Target: DUF4166 domain-containing protein from Alphaproteobacteria

Target sequence: MNLPLFRRLLGQDIEALAPTLRQAHDATETQRWTGTAVVTRSRNPIAILLCLMLKLPAPGTNIPVTVVFERRRDGERWRRTFAGRSYHSDFISKSGLIVERMGPTTNIFCLSIKEGKLCFSLIGFRFLGIPLPAWLRPRCPAIEREEAGRFVFDVPVSIPWLGFVIRYTGSMELIDD

Starting binder: SDYDDLSPEERELLEDILDAVQDRFPEYFGAGFGDEPSSFDDVDDADVERVIEALENGDDAEDESVREFLAKRRAQ

In silico complex, binder last:
Amino acid sequence: MNLPLFRRLLGQDIEALAPTLRQAHDATETQRWTGTAVVTRSRNPIAILLCLMLKLPAPGTNIPVTVVFERRRDGERWRRTFAGRSYHSDFISKSGLIVERMGPTTNIFCLSIKEGKLCFSLIGFRFLGIPLPAWLRPRCPAIEREEAGRFVFDVPVSIPWLGFVIRYTGSMELIDD
Amino acid sequence: SDYDDLSPEERELLEDILDAVQDRFPEYFGAGFGDEPSSFDDVDDADVERVIEALENGDDAEDESVREFLAKRRAQ
């Protein structure tokens, strides 16, 4: 039996996650979570182009969201659907870090756990296979937390030379089939 | 929506740019970004170690999550 990606990366520290987050990240089966989100986006044309290239969600409130966590031998796929528009990320770990491939991007995050929350810090970035230096790298201090038994995510994205790009926040619950 | 708020000229320009990028880099684009698992061959262990070394010497060293990661790594 393969250990889940986040269990392998966090070890026993995963037990400090709030119960709903651990339910998501310390599981070996495919899971479907559903809920709603709020999305705000920059009106800057460059930011709009980037969001279209990554198939990131359109702005709105009460947007239906579904996230499917697909477990793989060496990682996970997160298949995200916002208002019927879908995209996915593939995740593996290397050297104690999360490496995410999403469309034209490769994101390297370090993780920490604070008060039961899972915190992401973007520390490396590639665009179209080209590694970008820190002053061009996006900032994405994403947080996952539990609220009233629900999985809450808050993902703000900005770029130093461009500013705010997108922020999506949402709340979801596990669908038990 | 953000897309519908653009002028017709702006939409056409963004669509043309998007099409050109997708045509030039098809391996990174496609319906649903493809169902096949992504390759990570272009991010080897040495590349990741260089990122970690940069953390120890850069502005990110003050980030609490980065400090925790580095401290945990040194304890191993």

Every structure and outcome here was computed, not measured in an assay.

## Round 1

L18E/D35W changed binder L18, in helix 1 against target M53, and loop residue D35, which bonded to target R77 and R79. With these swapped in, the binder ended up weaker in prediction and was dropped. The pose shifted: W35 met target L54, G103 and P104, while E18 and several N-terminal residues lost contact. A charge probably suited the nonpolar patch around target M53 poorly.

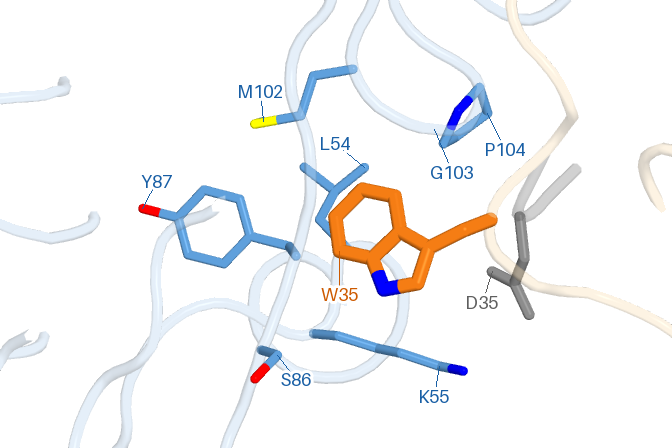
D35W beside target L54, G103 and P104, with the old binder overlaid on the new pose (old side chain gray, new orange, target blue). Each close-up shows one of several predicted models, with close polar atoms joined by dashes; the text counts only contacts that most of the models share.

## Round 2

E36D/D42S/K72R altered two loop acids, E36 (backbone bond to target R77) and D42 (target R101 and R126), plus helix 4's K72 (salt bridge to target D13). Predicted binding stayed put, and the parent remained. D36 and S42 held no lasting contacts, while R72 bonded to target L111's backbone. A new bridge from binder D35 to target R77 may have compensated.

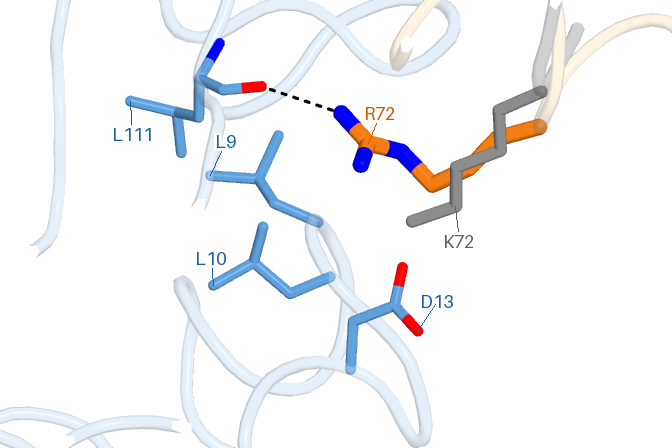
K72R near target D13 and L111.

## Round 3

Before Y3K/I17F/E49R, binder Y3 lay against target L52, I17 against target L49, and helix 3's E49 hydrogen-bonded to target S95. The variant was predicted to associate less readily and was discarded. F17 kept its partner, but K3 and R49 found none, suggesting a cost from the lost aromatic packing or hydrogen bond.

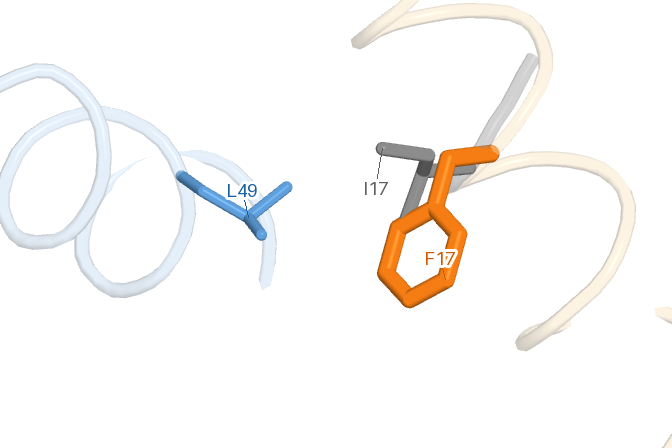
I17F beside target L49.

## Round 4

F40W/D47N/E68R changed loop residue F40, resting on target D90, I92, V99 and R101, and removed salt bridges from D47 to target R126 and E68 to target K114. The modelled binder ended up binding like the parent, which stayed. W40 kept those neighbors and added target E100, N47 only grazed target R126, and R68 bonded to target I113's backbone. The site apparently accommodated a larger ring.

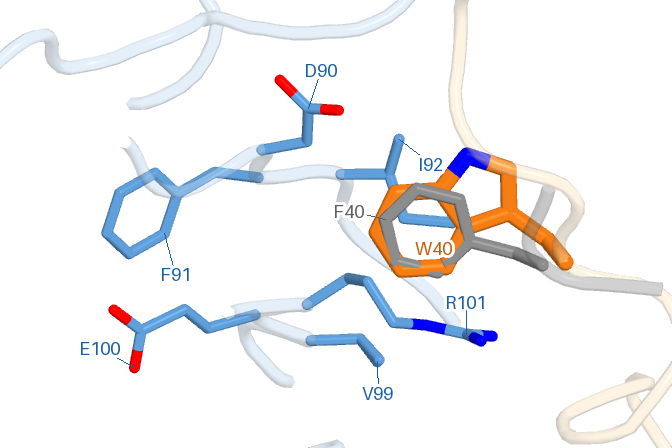
F40W among target D90, I92, V99 and R101.

## Round 5

F33M/E36L/E68V replaced loop residue F33, against target L54, K55, G103 and P104, along with E36 (target R77) and E68 (target K114). Predicted binding went down, so the parent stood. M33 stayed on much the same patch, L36 met target G103, and V68 met target S112. Lost polar contacts, including distant ones to target R41 and R43, probably outweighed the new packing.

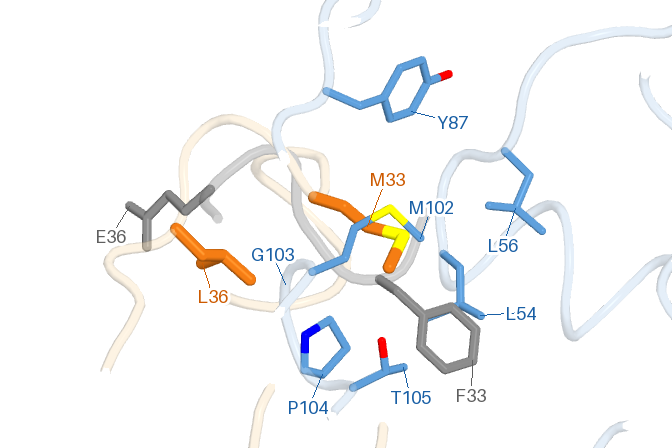
F33M and E36L near target L54, G103 and P104, with the old binder overlaid.

## Round 6

E36L/V48L/E49L put leucines at E36 (target R77) and helix 3's V48 (target K94) and E49 (target S95). This variant was expected to associate far less readily and was dropped. L36 met target G103, L48 spread over target K94, S95 and I108, and L49 had no stable partner. Binder S38 lost its backbone bond to target D90, so the leucines may have displaced the loop.

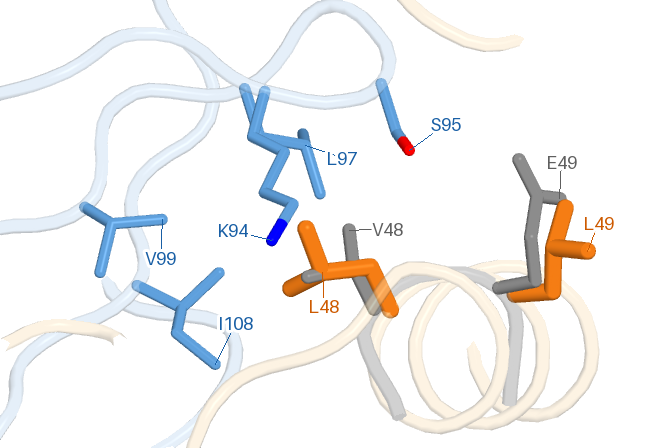
V48L and E49L near target K94, S95 and I108.

## Round 7

D47S/S65T changed D47, bridged to target R126, and helix 4's S65, hydrogen-bonded to target S112. The pair gave a stronger predicted binder, which became the parent. S47 hydrogen-bonded to target R126, while T65 kept its bond and packed against target C110, L111, S112 and S121. Threonine's extra methyl plausibly filled space on this strand surface, though neither mutation was tried alone.

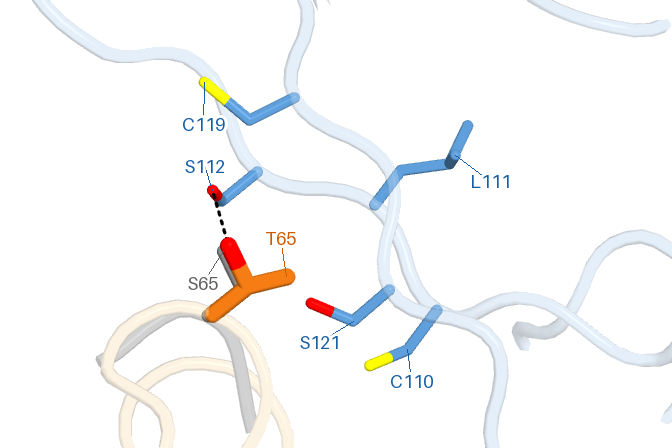
S65T against target C110, L111, S112 and S121.

## Round 8

D2E/Y28W/D60Y involved N-terminal D2 (target R41, R85 and L52), helix 2's Y28 (target P104, L128 and G129) and loop residue D60 (bridged to target R137). Computed binding held level, and the parent was retained. E2 touched only target R43 and W28 only target L128, while Y60 lay on target I123 and hydrogen-bonded to R137. Gains and losses perhaps cancelled.

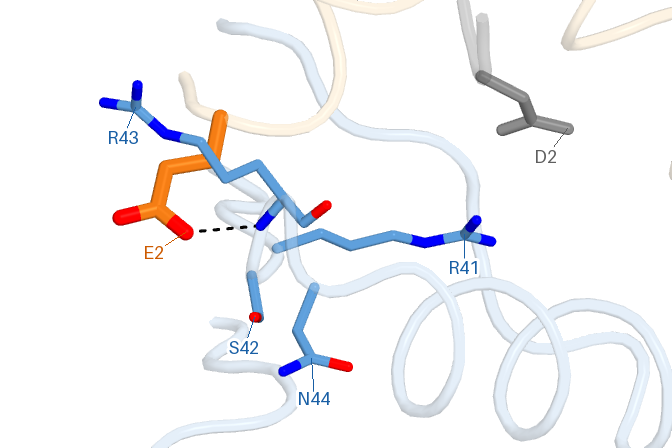
D2E near target R41 and R43, with the old binder overlaid.

## Round 9

D2Y/V43L/V66I changed D2, still bridged to target R41 and R85, loop residue V43 (target R126) and helix 4's V66 (target C110). Association was predicted to be poorer, and the variant was set aside. Y2 lay against target R41, R43 and P59, L43 added target V99 and I108, and I66 moved to target S121 and I123. The extra packing evidently did not help, but the contacts did not single out a cause.

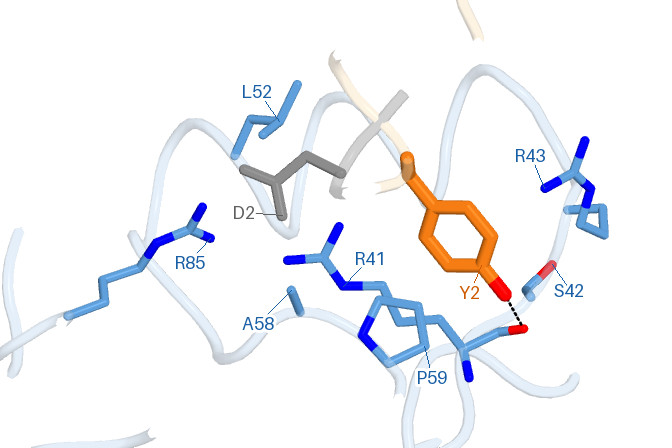
D2Y among target R41, R43, P59 and R85.

## Round 10

L18V/D45E altered L18, against target L49, L52 and M53, and helix 3's D45, bridged to target K94. The modelled binder ended up matching the parent, which was kept. V18 still touched target L52 and M53, and E45 lay along target K94 and bonded to S95. A smaller hydrophobe seemed sufficient at 18.

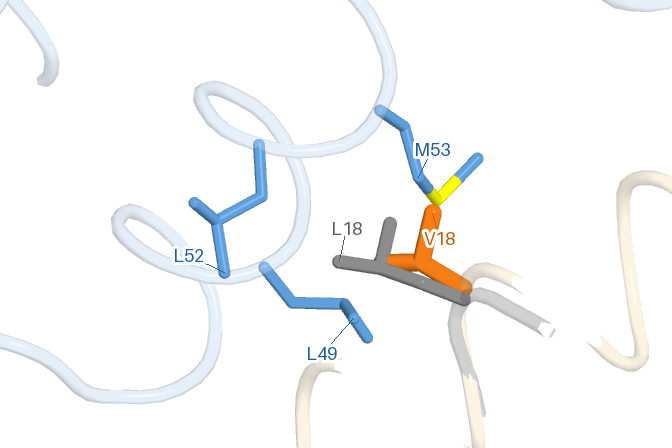
L18V beside target L49, L52 and M53.

## Round 11

F33Y/D59E/D60Y changed three loop residues: F33 (target K55 and G103), D59 (no consistent partner) and D60 (target R137). Predicted binding went up, making this the new parent. Y33 held no stable contact, E59 bridged to target R137, and Y60 bonded to that arginine while covering target I123. D60Y had brought no net gain in round 8, so E59 may have helped by supplying the charge that tyrosine removed.

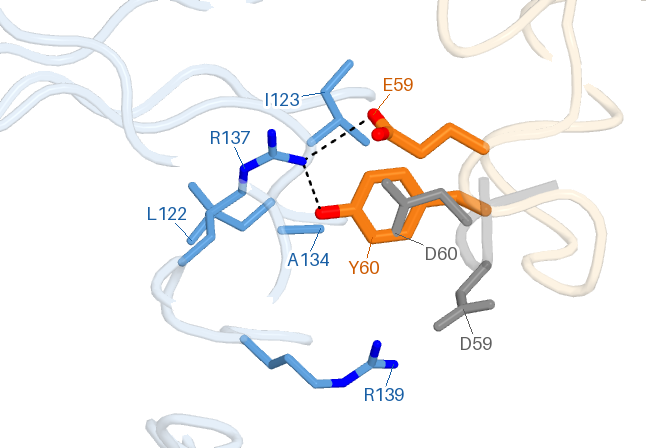
D60Y and D59E near target I123 and R137.

## Round 12

E36R/L55I replaced E36, backbone-bonded to target R77, and helix 3's L55, against target I123. The variant was computed to associate less readily and was not kept. R36 sat near target R101, and I55 scarcely reached target I123. Charge repulsion and looser packing were both plausible causes.

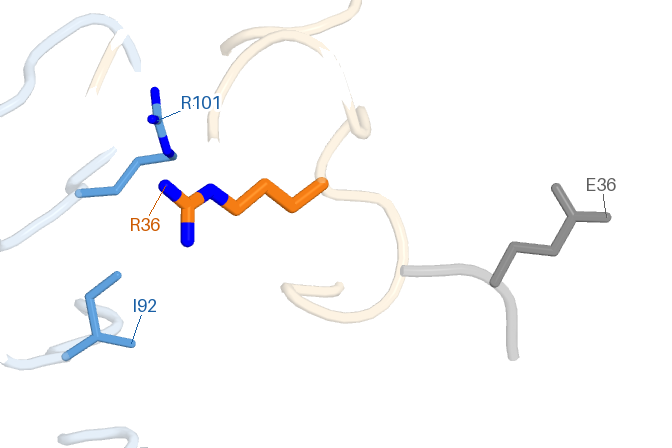
E36R near target I92 and R101, with the old binder overlaid.

## Round 13

L18F/D45V/T65V changed L18 (target M53), D45 (bridged to target K94) and T65 (packed around target S112 and bonded to it). These swaps left predicted binding like the parent's, and the parent stayed. F18 kept target M53, V45 only brushed target K94 and S95, and V65 retained threonine's packing and added target C119. Branched shape seemed to matter more at 65 than the hydroxyl.

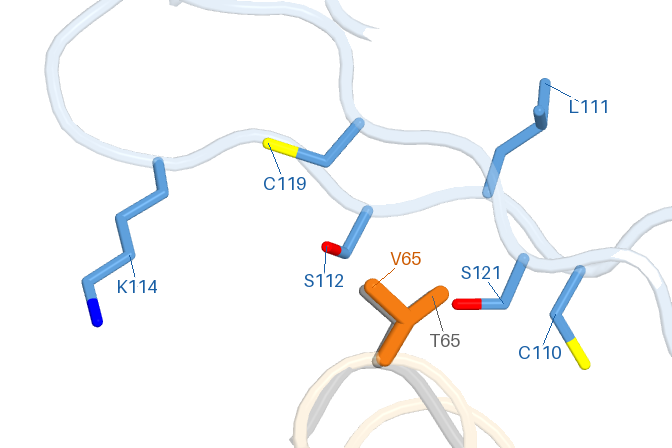
T65V against target C110, S112, C119 and S121.

## Round 14

D4N/L18M/F40T altered N-terminal D4 (no regular partner), L18 (target M53) and F40 (target D90, I92, V99 and R101). Expected binding fell, and the parent stood. N4 remained free, M18 shifted to target L52, and T40 reached only target I92 and V99. Binder S38 also lost packing, suggesting that a large ring at 40 supported this loop.

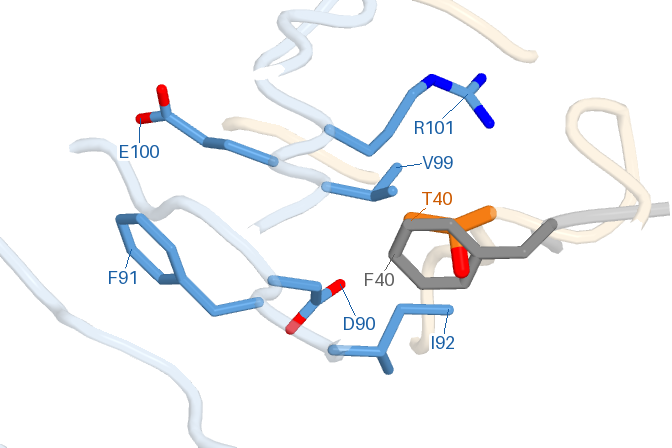
F40T among target D90, I92, V99 and R101.

## Round 15

D2K/L18G/V43A changed D2 (without a stable partner in this parent), L18 (target M53) and V43 (target V99 and T106). Predicted association was far poorer, and the variant was dropped. No reliable pose emerged, so contacts could not explain the result. Glycine may have destabilized helix 1 while two hydrophobic contacts were stripped away.

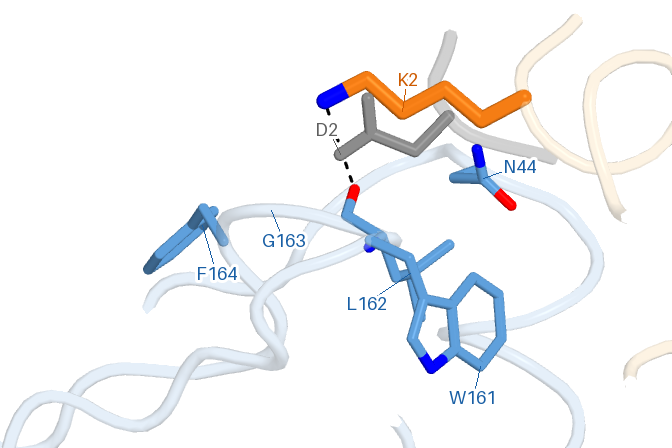
D2K with target N44, W161, L162 and F164.

## Round 16

L14V/D35E/V48I changed helix 1's L14 (no persistent contact), D35 (grazing target R72 and R77) and V48 (target K94). The binder ended up stronger in prediction and became the parent. V14 met target L49, E35 only skimmed target R77, and I48 stayed on target K94. Binder L18, Y33 and D42 also gained contacts, suggesting better overall seating that no single mutation could claim.

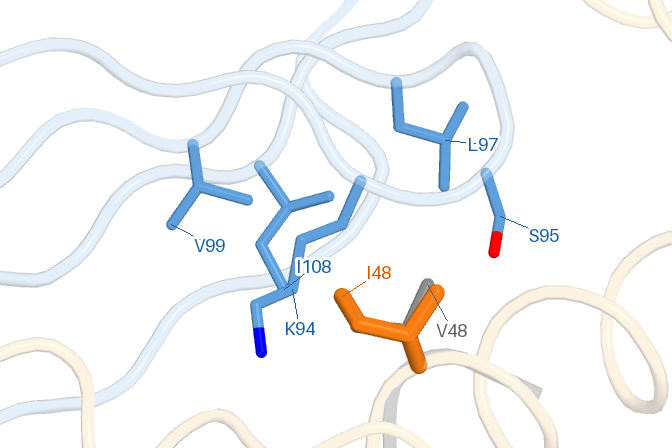
V48I near target K94, L97 and I108.

## Round 17

V14L/Y60I/T65A replaced V14 (target L49), Y60 (target I123 and R137) and T65 (target C110, L111, S112 and S121). Predicted binding dropped sharply, and the parent remained. L14 touched target I48 and L49, I60 kept its neighbors without the hydrogen bond, and A65 reached only target C110. Binder E59 also lost its bridge, so two contact patches probably weakened together.

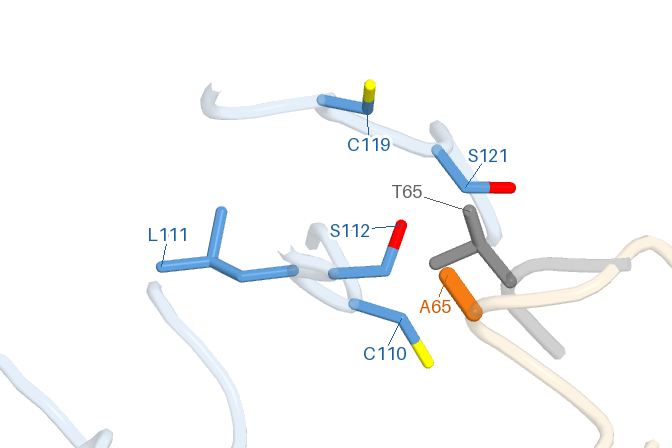
T65A beside target C110, S112 and S121.

## Final design

The round 16 design was best overall, with a confidently modelled interface and far better predicted binding than the start. It carried L14V/F33Y/D35E/D47S/V48I/D59E/D60Y/S65T.

Final binder: SDYDDLSPEERELVEDILDAVQDRFPEYFGAGYGEEPSSFDDVDDASIERVIEALENGEYAEDETVREFLAKRRAQ

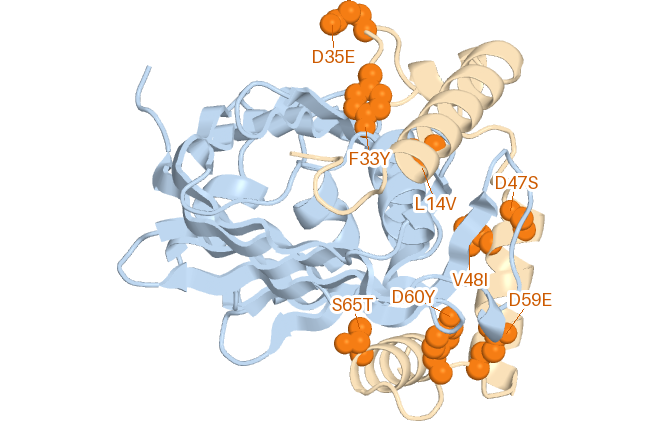
The final complex, with the target pale blue, the binder pale orange and side chains differing from the start as orange spheres.

## What the target wants

Although mutations always came in groups, the predictions favored hydrophobes at binder 14, 17 and 18 against target L49, L52 and M53, and an aromatic at 40 over target I92, V99 and R101. They also favored a β-branched threonine or valine at 65 near target C110 and S112, and E59 with Y60 at target R137 and I123. Valine or isoleucine suited 48, beside target K94. Aromatics at 3, 25, 28, 29 and 69, binder S38's bonds to target D90, and acids facing target arginines and lysines completed the modelled interface, though several salt bridges appeared dispensable.

The predictions disfavored combinations with glutamate or glycine at 18, leucine or arginine at 36, leucine at 48, loss of E49, or small residues at 40, 43 or 65. Extra hydrophobic contact often failed to improve predicted binding when polar contacts were lost with it.